# Redesigning a minibinder against a DUF4440 domain-containing protein

The starting design is an 80-residue helical minibinder set against a DUF4440 domain-containing protein from Paramuricea clavata. All structures and binding outcomes here are computed predictions, not laboratory measurements.

Target sequence: MADVKAELQSRVAKLGECFVDKKPEEIINFYTDDCRVLPPGAPAVQGKEALKAFFGAMMKFVEKVDKVENNVLEIISMDGDLATSMNTDTTYDADGKIVVTNKSLTVWKKVDGLWQIHWTAWNGDKAAPTPA

Starting design: GSLAKEFGFTDEELKEAVEELIEFFPADADVLKKFAEMAIDKDNFDEDEVEELAKNYDEGSFPGLLLRRVLYYMKKFYLN

Backbone model:
């Protein structure tokens, strides 16, 4: 049996490549059909088709980036076909500079032998500047 | 001057793409409309207003990203 952490790490690395390539139709294949995605500053996005539209709308405005580094830092819990992990991701621009760093809590569900993202919530490591 | 082409759009395509974003970020509709107005016509751009609006958004938030992108392009192409 493969190490679950190593398997999840392989999954998020491939997901990062799809974000670099701006392929929402490929990105959604990492999610369950009835997924729930909790982005910062927006209502929850429910389901694969809504998620494709969400990423598609945003990606029309995103510049090409060099790399998205996704890491599974810790598996917090596992029970049968469910796993919960704490992850980070870092996006680098074409000059190798960090654009954003996020942390996330991700619930995975094993569907037909493959771990897929079932629920995820993320937010950035840096807050907006405090007004006045 | 219009920055729509820097995003790969005509002015009308940019407006339509912003309306799509508003469906997913409804609380930020006014800011996103302001972004579109500034992007399609440099005369709508106010650097101090953009900087003040951007302060309300975390670094990773998408409306903040767009405001910072318009600021970057205006400085690059229209302000010296």
């Amino acid at each position: 049996m493969a190490d679950v952490k190593a398997e999840l790490q392989s999954r998020v690395a491939k997901l990062g490549e799809c974000f670099v390539d701006k392929k929402p139709e490929e990105i959604i294949n990492f999610y369950t059909d009835d997924c729930r995605v909790l982005p910062p500053g927006a209502p929850a996005v429910q389901g694969k088709e809504a998620l494709k539209a969400f990423f598609g709308a945003m990606m029309k405005f995103v510049e090409k980036v060099d790399k998205v580094e996704n890491n599974v830092l810790e598996i917090i819990s596992m029970d049968g076909d469910l796993a919960t992990s704490m992850n980070t991701d870092t996006t680098y621009d074409a000059d190798g500079k960090i654009v954003v760093t996020n942390k996330s809590l991700t619930v995975w569900k094993k569907v037909d032998g493959l771990w897929q993202i079932h629920w995820t919530a993320w937010n950035g490591d840096k807050a907006a500047p405090t007004p006045a | 001057g219009s920055l729509a082409k820097e995003f790969g759009f005509t002015d009308e395509e940019l407006k339509e793409a912003v309306e799509e974003l508003i469906e997913f970020f409804p609380a930020d509709a006014d800011v996103l409309k302001k972004f579109a107005e500034m992007a399609i016509d440099k005369d709508n751009f106010d650097e101090d207003e953009v900087e003040e609006l951007a302060k309300n958004y975390d670094e990773g938030s998408f409306p903040g990203l767009l405001l910072r992108r318009v600021l970057y392009y205006m400085k690059k192409f229209y302000l010296n």

The binder surrounds Phe61, on a target helix, with Phe9, Ala17, Val18, Leu21, Phe35, Phe62 and Leu66. Binder Phe24 lies further along that helix, while Phe25 and Pro26 reach a neighbouring target loop. Binder Glu20 and Arg69 form salt bridges with target Lys60 and Glu63 respectively, and binder Asp58 and Glu59 meet the target loop from Lys126 to Ala128.

Each trial makes replacements in the baseline, the best design so far. Residues belong to the binder unless identified as the target's.

Trial 1. Phe62Leu and Arg69Gln replace a ring touching target Met58 and Phe61, and an arginine that pairs with target Glu63 and hydrogen-bonds to the target Phe61 backbone. Together they are predicted to destabilize the complex, and the baseline stands. Leu62 keeps only target Met58, Gln69 touches target Glu63 without either polar bond, and Asp58 loses its contacts. Either shorter side chain could be responsible.

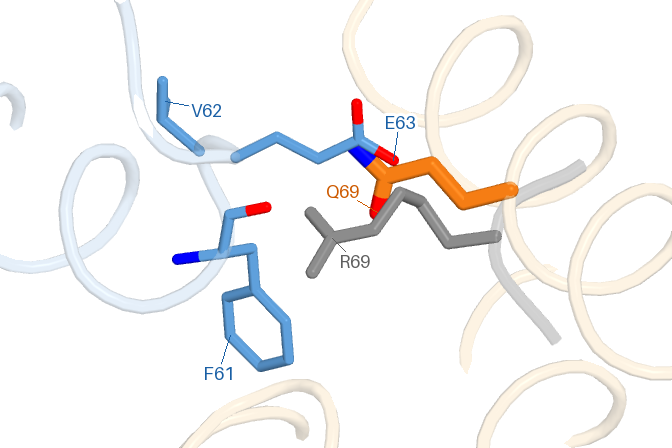
Arg69Gln beside target Phe61, Val62 and Glu63, with the old side chain gray, the new one orange and target residues blue. Here and below, any dashes link polar atoms that lie close in one sampled model; the text goes by what most predictions agree on, which may be fewer bonds.

Trial 2. Phe9Trp enlarges a ring resting on target Lys60 and Phe61, and Phe62Tyr adds a hydroxyl to the one against target Met58 and Phe61. The predicted consequence is weakened binding, so neither is kept. Trp9 holds the same partners, while Tyr62 trades target Phe61 for Val62. This nonpolar cluster may accommodate extra bulk or polarity poorly.

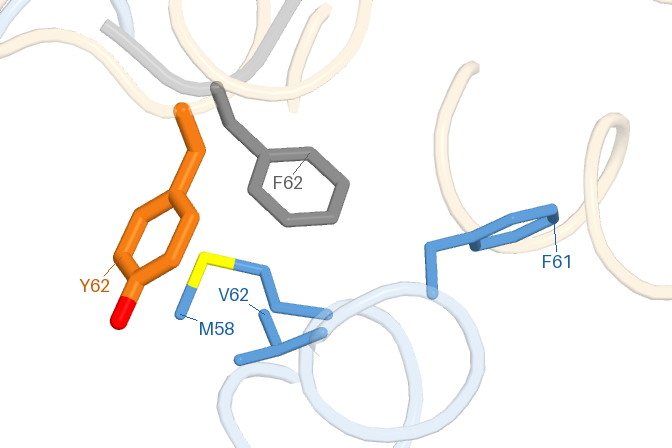
Phe62Tyr with target Met58, Phe61 and Val62.

Trial 3. Gly60Asp gives a side chain to a loop residue that only grazes target Val100. The predicted effect on binding is positive, and this becomes the baseline. Asp60 meets target Pro40, Asn123 and Gly124, hydrogen-bonding to the backbone of the last. It probably supplies a polar anchor, and replacing flexible glycine may also steady the loop.

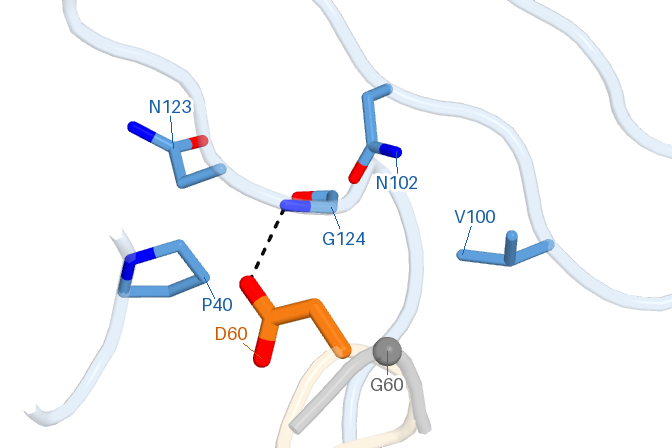
Gly60Asp with target Pro40, Val100, Asn123 and Gly124.

Trial 4. Leu14Ala trims a helix 2 residue at the fringe of target Phe61, and Tyr57Phe removes a hydroxyl from a loop residue skimming target Ala128. Predicted affinity is severely compromised, and both are dropped. The variant cannot be placed reliably on the target. Such faint original contacts do not explain this, though either residue might support the binder's fold.

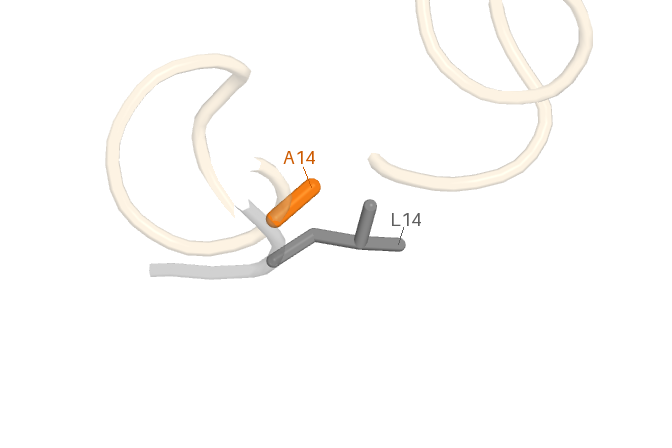
Leu14Ala, overlaid on the earlier design's pose, with no target residue near enough to draw.

Trial 5. Leu21Val shortens a helix 2 residue against target Ala57, Met58 and Phe61, while Met74Gly removes a helix 5 side chain with no lasting target contact. The pair stabilizes the modelled complex and joins the baseline. Val21 keeps target Ala57 and Phe61, Phe25 gains target Gly41, and Phe62 loses target Val62. A smaller residue may let its neighbours settle differently, but neither replacement can be credited alone.

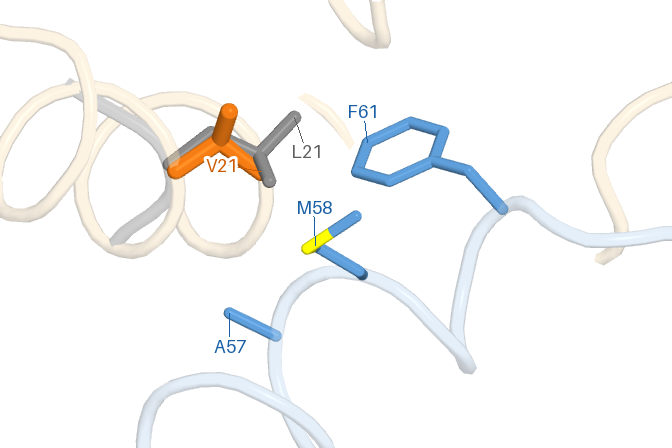
Leu21Val with target Ala57, Met58 and Phe61.

Trial 6. Asp58Val changes a loop residue that touches target Ala127 and hydrogen-bonds to the target Ala128 backbone, and Pro63Ile changes a helix 5 residue lacking a consistent target partner. The computed consequence is strengthened binding, and both are carried forward. Val58 lies against target Lys126 and Ala128, while Ile63 still has no regular partner. Glu59 now forms a salt bridge with target Lys126, and Asp60 exchanges its target Pro40 contact and Gly124 bond for target Val100 and a bond to the Thr101 backbone. The loop seems to seat better, whether through valine's packing or the removal of proline from the adjoining helix.

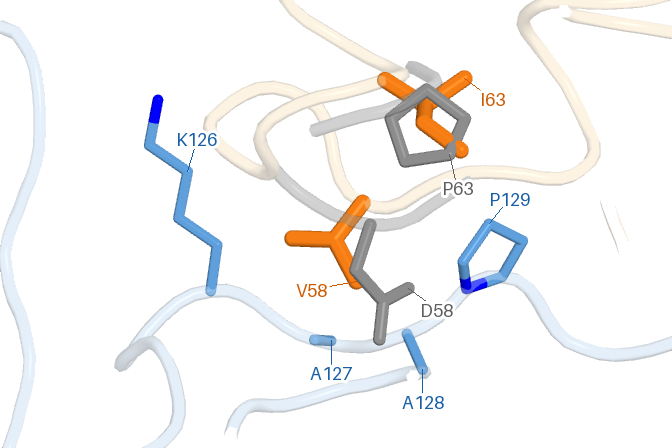
Asp58Val and Pro63Ile with target Lys126 through Pro129.

Trial 7. Phe35Asp puts a charge in place of a helix 3 ring touching target Phe61, and Lys55Ala shortens a helix 4 residue brushing target Pro129. The predicted effect on binding is strongly negative, so the baseline stays. No dependable bound arrangement emerges. Burying a carboxylate among nonpolar residues is a plausible cause, although Lys55Ala may contribute.

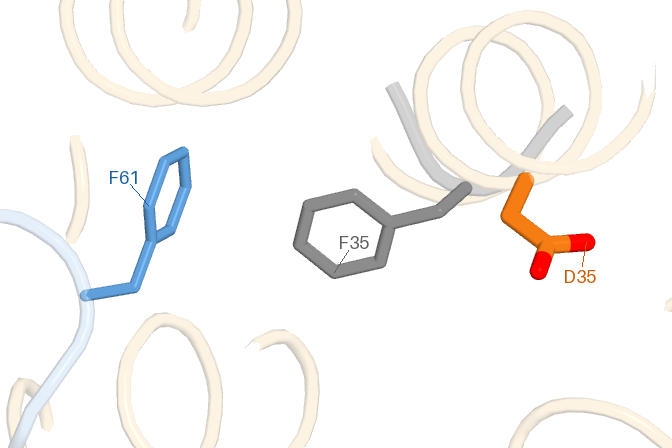
Phe35Asp, overlaid on the earlier design's pose, with target Phe61.

Trial 8. Leu65Arg changes a helix 5 residue in faint contact with target Val99 and Val100. Predicted affinity is essentially unaltered, and leucine stays. Arg65 rests against target Val99, perhaps using its hydrocarbon stem while leaving its charge in water.

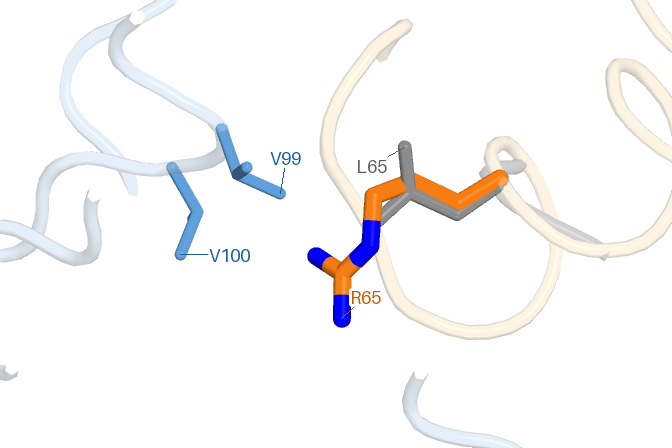
Leu65Arg with target Val99 and Val100.

Trial 9. Val18Trp enlarges a helix 2 residue that sits against target Phe61. It is predicted to destabilize the complex and is set aside. Trp18 still touches target Phe61, now joined by Phe7 and Leu14, but Phe35 loses that contact and Tyr73 loses its bond to target Glu63. The bulky indole probably disturbs an already well-fitted cluster.

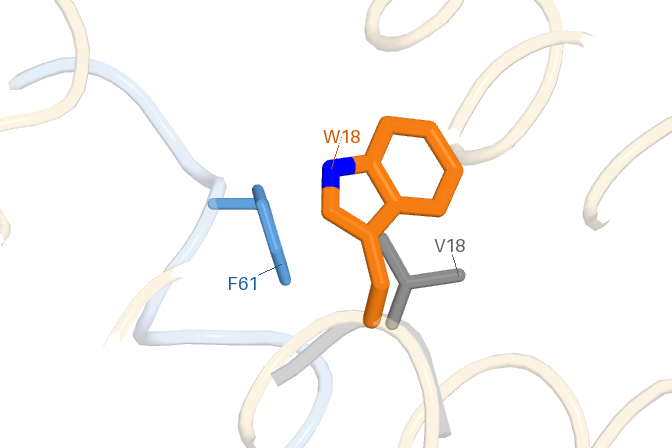
Val18Trp with target Phe61.

Trial 10. Glu20Gln neutralizes the helix 2 partner of target Lys60, and Val58Leu lengthens the residue against target Lys126 and Ala128. Predicted binding is greatly weakened, and neither is kept. Gln20 offers a hydrogen bond in place of the salt bridge, Leu58 shifts to target Ala128 and Pro129, and Asp60 loses target Val100, Thr101 and Lys126. Both the missing charge pair and the dislodged loop may matter.

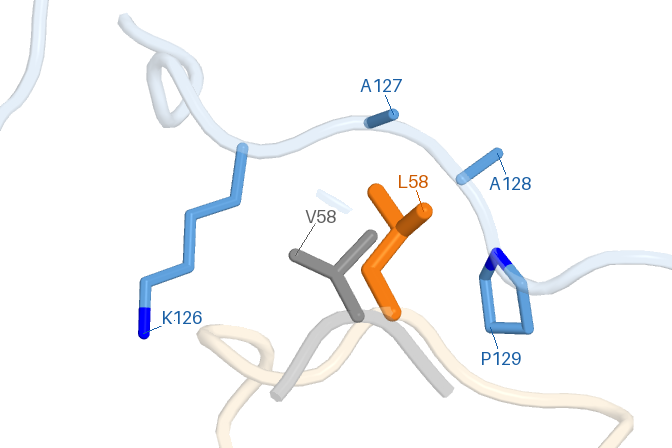
Val58Leu with target Lys126 through Pro129.

Trial 11. Ala17Asp adds a charge where helix 2 touches target Phe61, and Tyr57Phe alters a residue now grazing target Pro129. The computed effect on binding is strongly negative, leaving the baseline in place. Asp17 keeps its contact and gains a salt bridge with target Lys60, while Phe57 remains peripheral. The bridge may not repay stripping water from a charge beside an aromatic ring. However, Tyr57Phe also featured in the large setback of trial 4, so it remains a suspect.

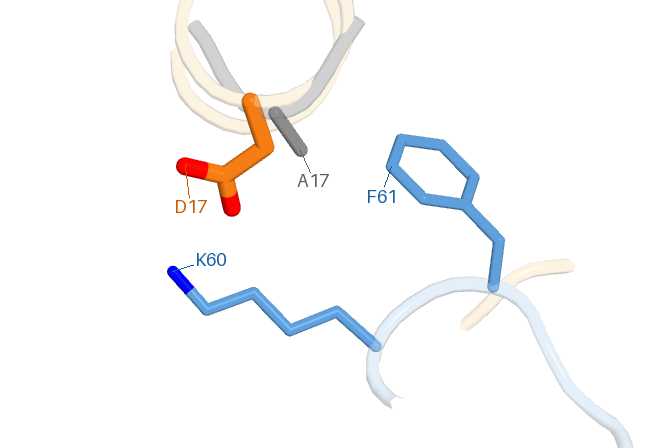
Ala17Asp with target Lys60 and Phe61.

Trial 12. Phe24Tyr adds a hydroxyl to the helix 2 ring covering target Ala53, Phe54 and Ala57. Predicted affinity is compromised, so phenylalanine stays. Tyr24 has the same partners, so contacts alone give no explanation. The hydroxyl may lack a hydrogen-bond partner on this nonpolar patch.

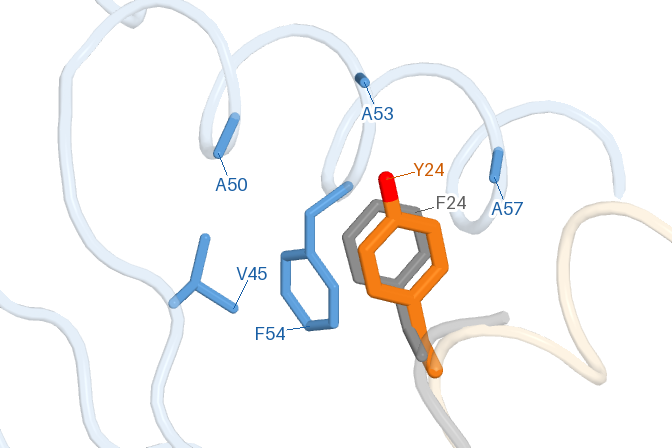
Phe24Tyr with target Ala53, Phe54 and Ala57.

Trial 13. Asp60Ser shortens the residue touching target Val100 and Lys126 and bonding to the target Thr101 backbone, while Arg69Gln replaces the link to target Phe61 and Glu63. The pair greatly destabilizes the modelled complex and is discarded. Both new side chains make only glancing contact, Val58 loses target Ala128, and Glu59 loses its salt bridge. Releasing two polar anchors together likely accounts for the size of the loss.

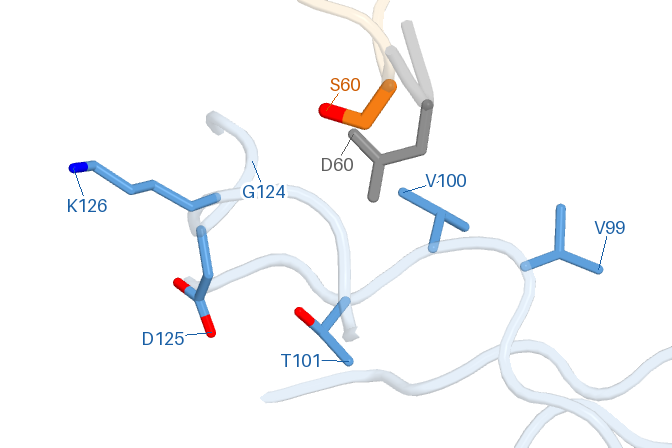
Asp60Ser with target Val100, Thr101, Gly124, Asp125 and Lys126.

Trial 14. Phe24Val substitutes a small branched side chain for the ring on target Ala53, Phe54 and Ala57. The expected consequence is much weaker binding, and the baseline holds. Val24 misses target Ala57 and the binder shifts, separating Phe25 from target Gly41, Pro26 from target Pro43, and Val58 from target Lys126, despite gains elsewhere. Alongside trial 12, this suggests the position needs both size and a nonpolar tip.

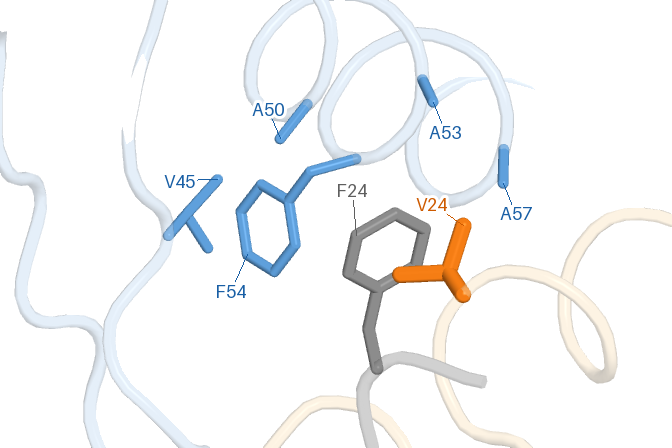
Phe24Val with target Ala53, Phe54 and Ala57.

Trial 15. Phe35Leu shrinks a residue touching target Phe61, and Val58Leu extends the one against target Lys126 and Ala128. The predicted effect on binding is negative, and neither is adopted. Leu35 no longer reliably reaches the target, though Phe7 and Leu14 gain target Phe61. Leu58 meets target Ala127 through Pro129, and Asp60 loses its backbone bond. That bond disappears in both Val58Leu variants, hinting that leucine misaligns the loop.

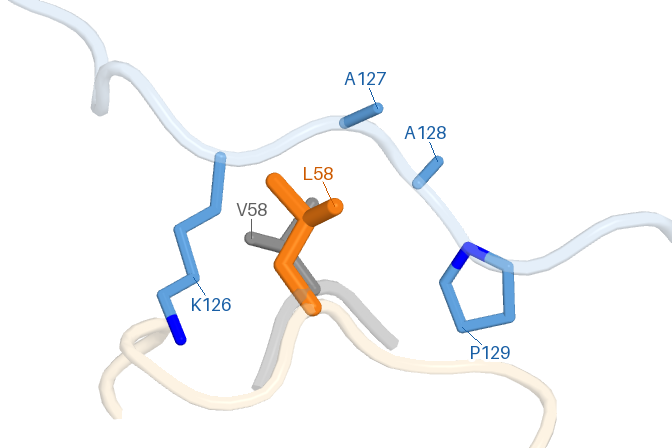
Val58Leu with target Lys126, Ala127, Ala128 and Pro129.

Trial 16. Tyr73Glu replaces a helix 5 residue that hydrogen-bonds to target Glu63. Computed affinity is about the same, and tyrosine is retained. Glu73 loses the bond and brings like charges together, so the contacts do not explain the tolerance. Water may screen this edge of the interface.

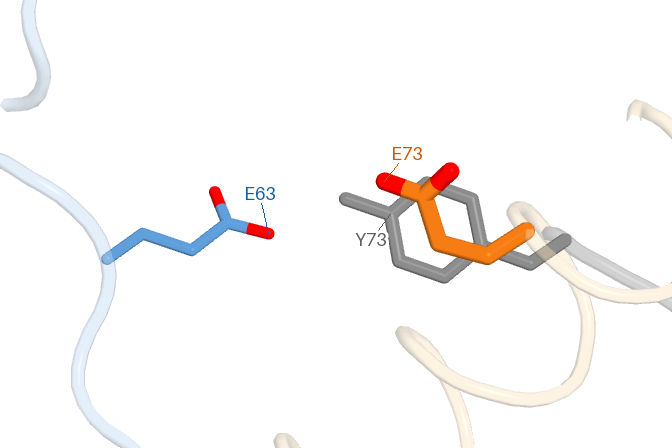
Tyr73Glu with target Glu63.

Trial 17. Asn56Gly removes a helix 4 side chain that lightly brushes target Pro129. It leaves the predicted stability of the complex essentially unchanged and is not kept. Gly56 makes no persistent target contact, suggesting the original one contributes little.

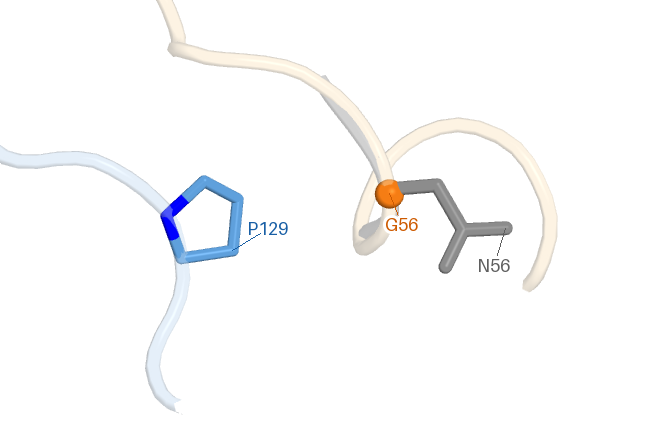
Asn56Gly with target Pro129.

Trial 18. Asp60Asn neutralizes the residue engaging target Val100, Thr101 and Lys126, and Leu65Arg changes the one skimming target Val99 and Val100. The predicted consequence is weakened binding, so the baseline stands. Asn60 keeps its packing but loses the target Thr101 backbone bond, while Arg65 makes only faint contact. Since Leu65Arg alone is neutral, Asp60Asn is the likelier cause, perhaps because an amide accepts hydrogen bonds less strongly than a carboxylate.

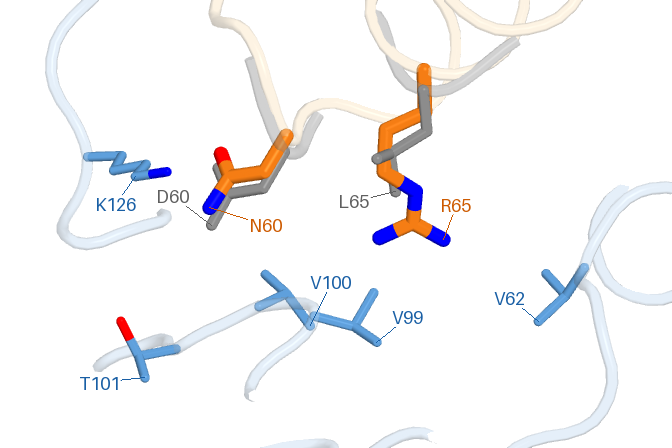
Asp60Asn and Leu65Arg with target Val99, Val100, Thr101 and Lys126.

The best design overall is that of trial 6, carrying Leu21Val, Asp58Val, Gly60Asp, Pro63Ile and Met74Gly. It is predicted to bind far better than the starting design, with a confidently modelled interface.

Final design: GSLAKEFGFTDEELKEAVEEVIEFFPADADVLKKFAEMAIDKDNFDEDEVEELAKNYVEDSFIGLLLRRVLYYGKKFYLN

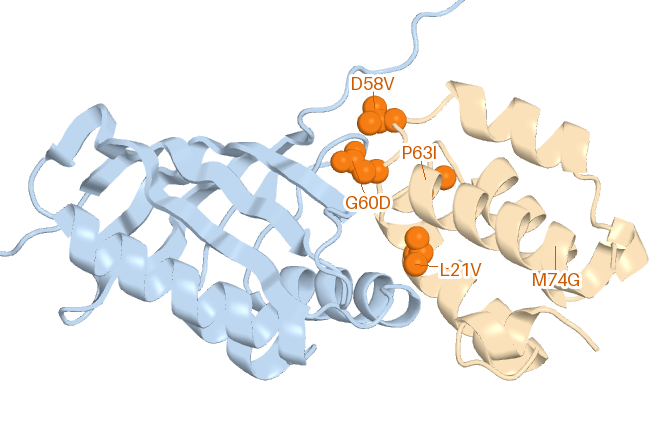
The final complex, with the target pale blue, the binder pale orange and side chains differing from the start as orange spheres.

The predictions favor a close-fitting nonpolar cup around target Phe61: phenylalanine at binder positions 9, 35 and 62, small side chains at 17, 18 and 21, and leucine at 66. Variants adding bulk or charge there, or shrinking the rings, fare worse, although most involve paired replacements. At position 24, over target Ala53, Phe54 and Ala57, phenylalanine is preferred to both tyrosine and valine.

Around this core, the favored design pairs Glu20, Glu59 and Arg69 with target Lys60, Lys126 and Glu63 respectively, and uses a compact Val58 beside an Asp60 bonded to the target backbone. Positions 56, 65 and 73 tolerate the single replacements tried. The predictions argue for keeping the carboxylate at 60 and, more tentatively, for avoiding leucine at 58, phenylalanine at 57 and loss of charge at 20 or 69.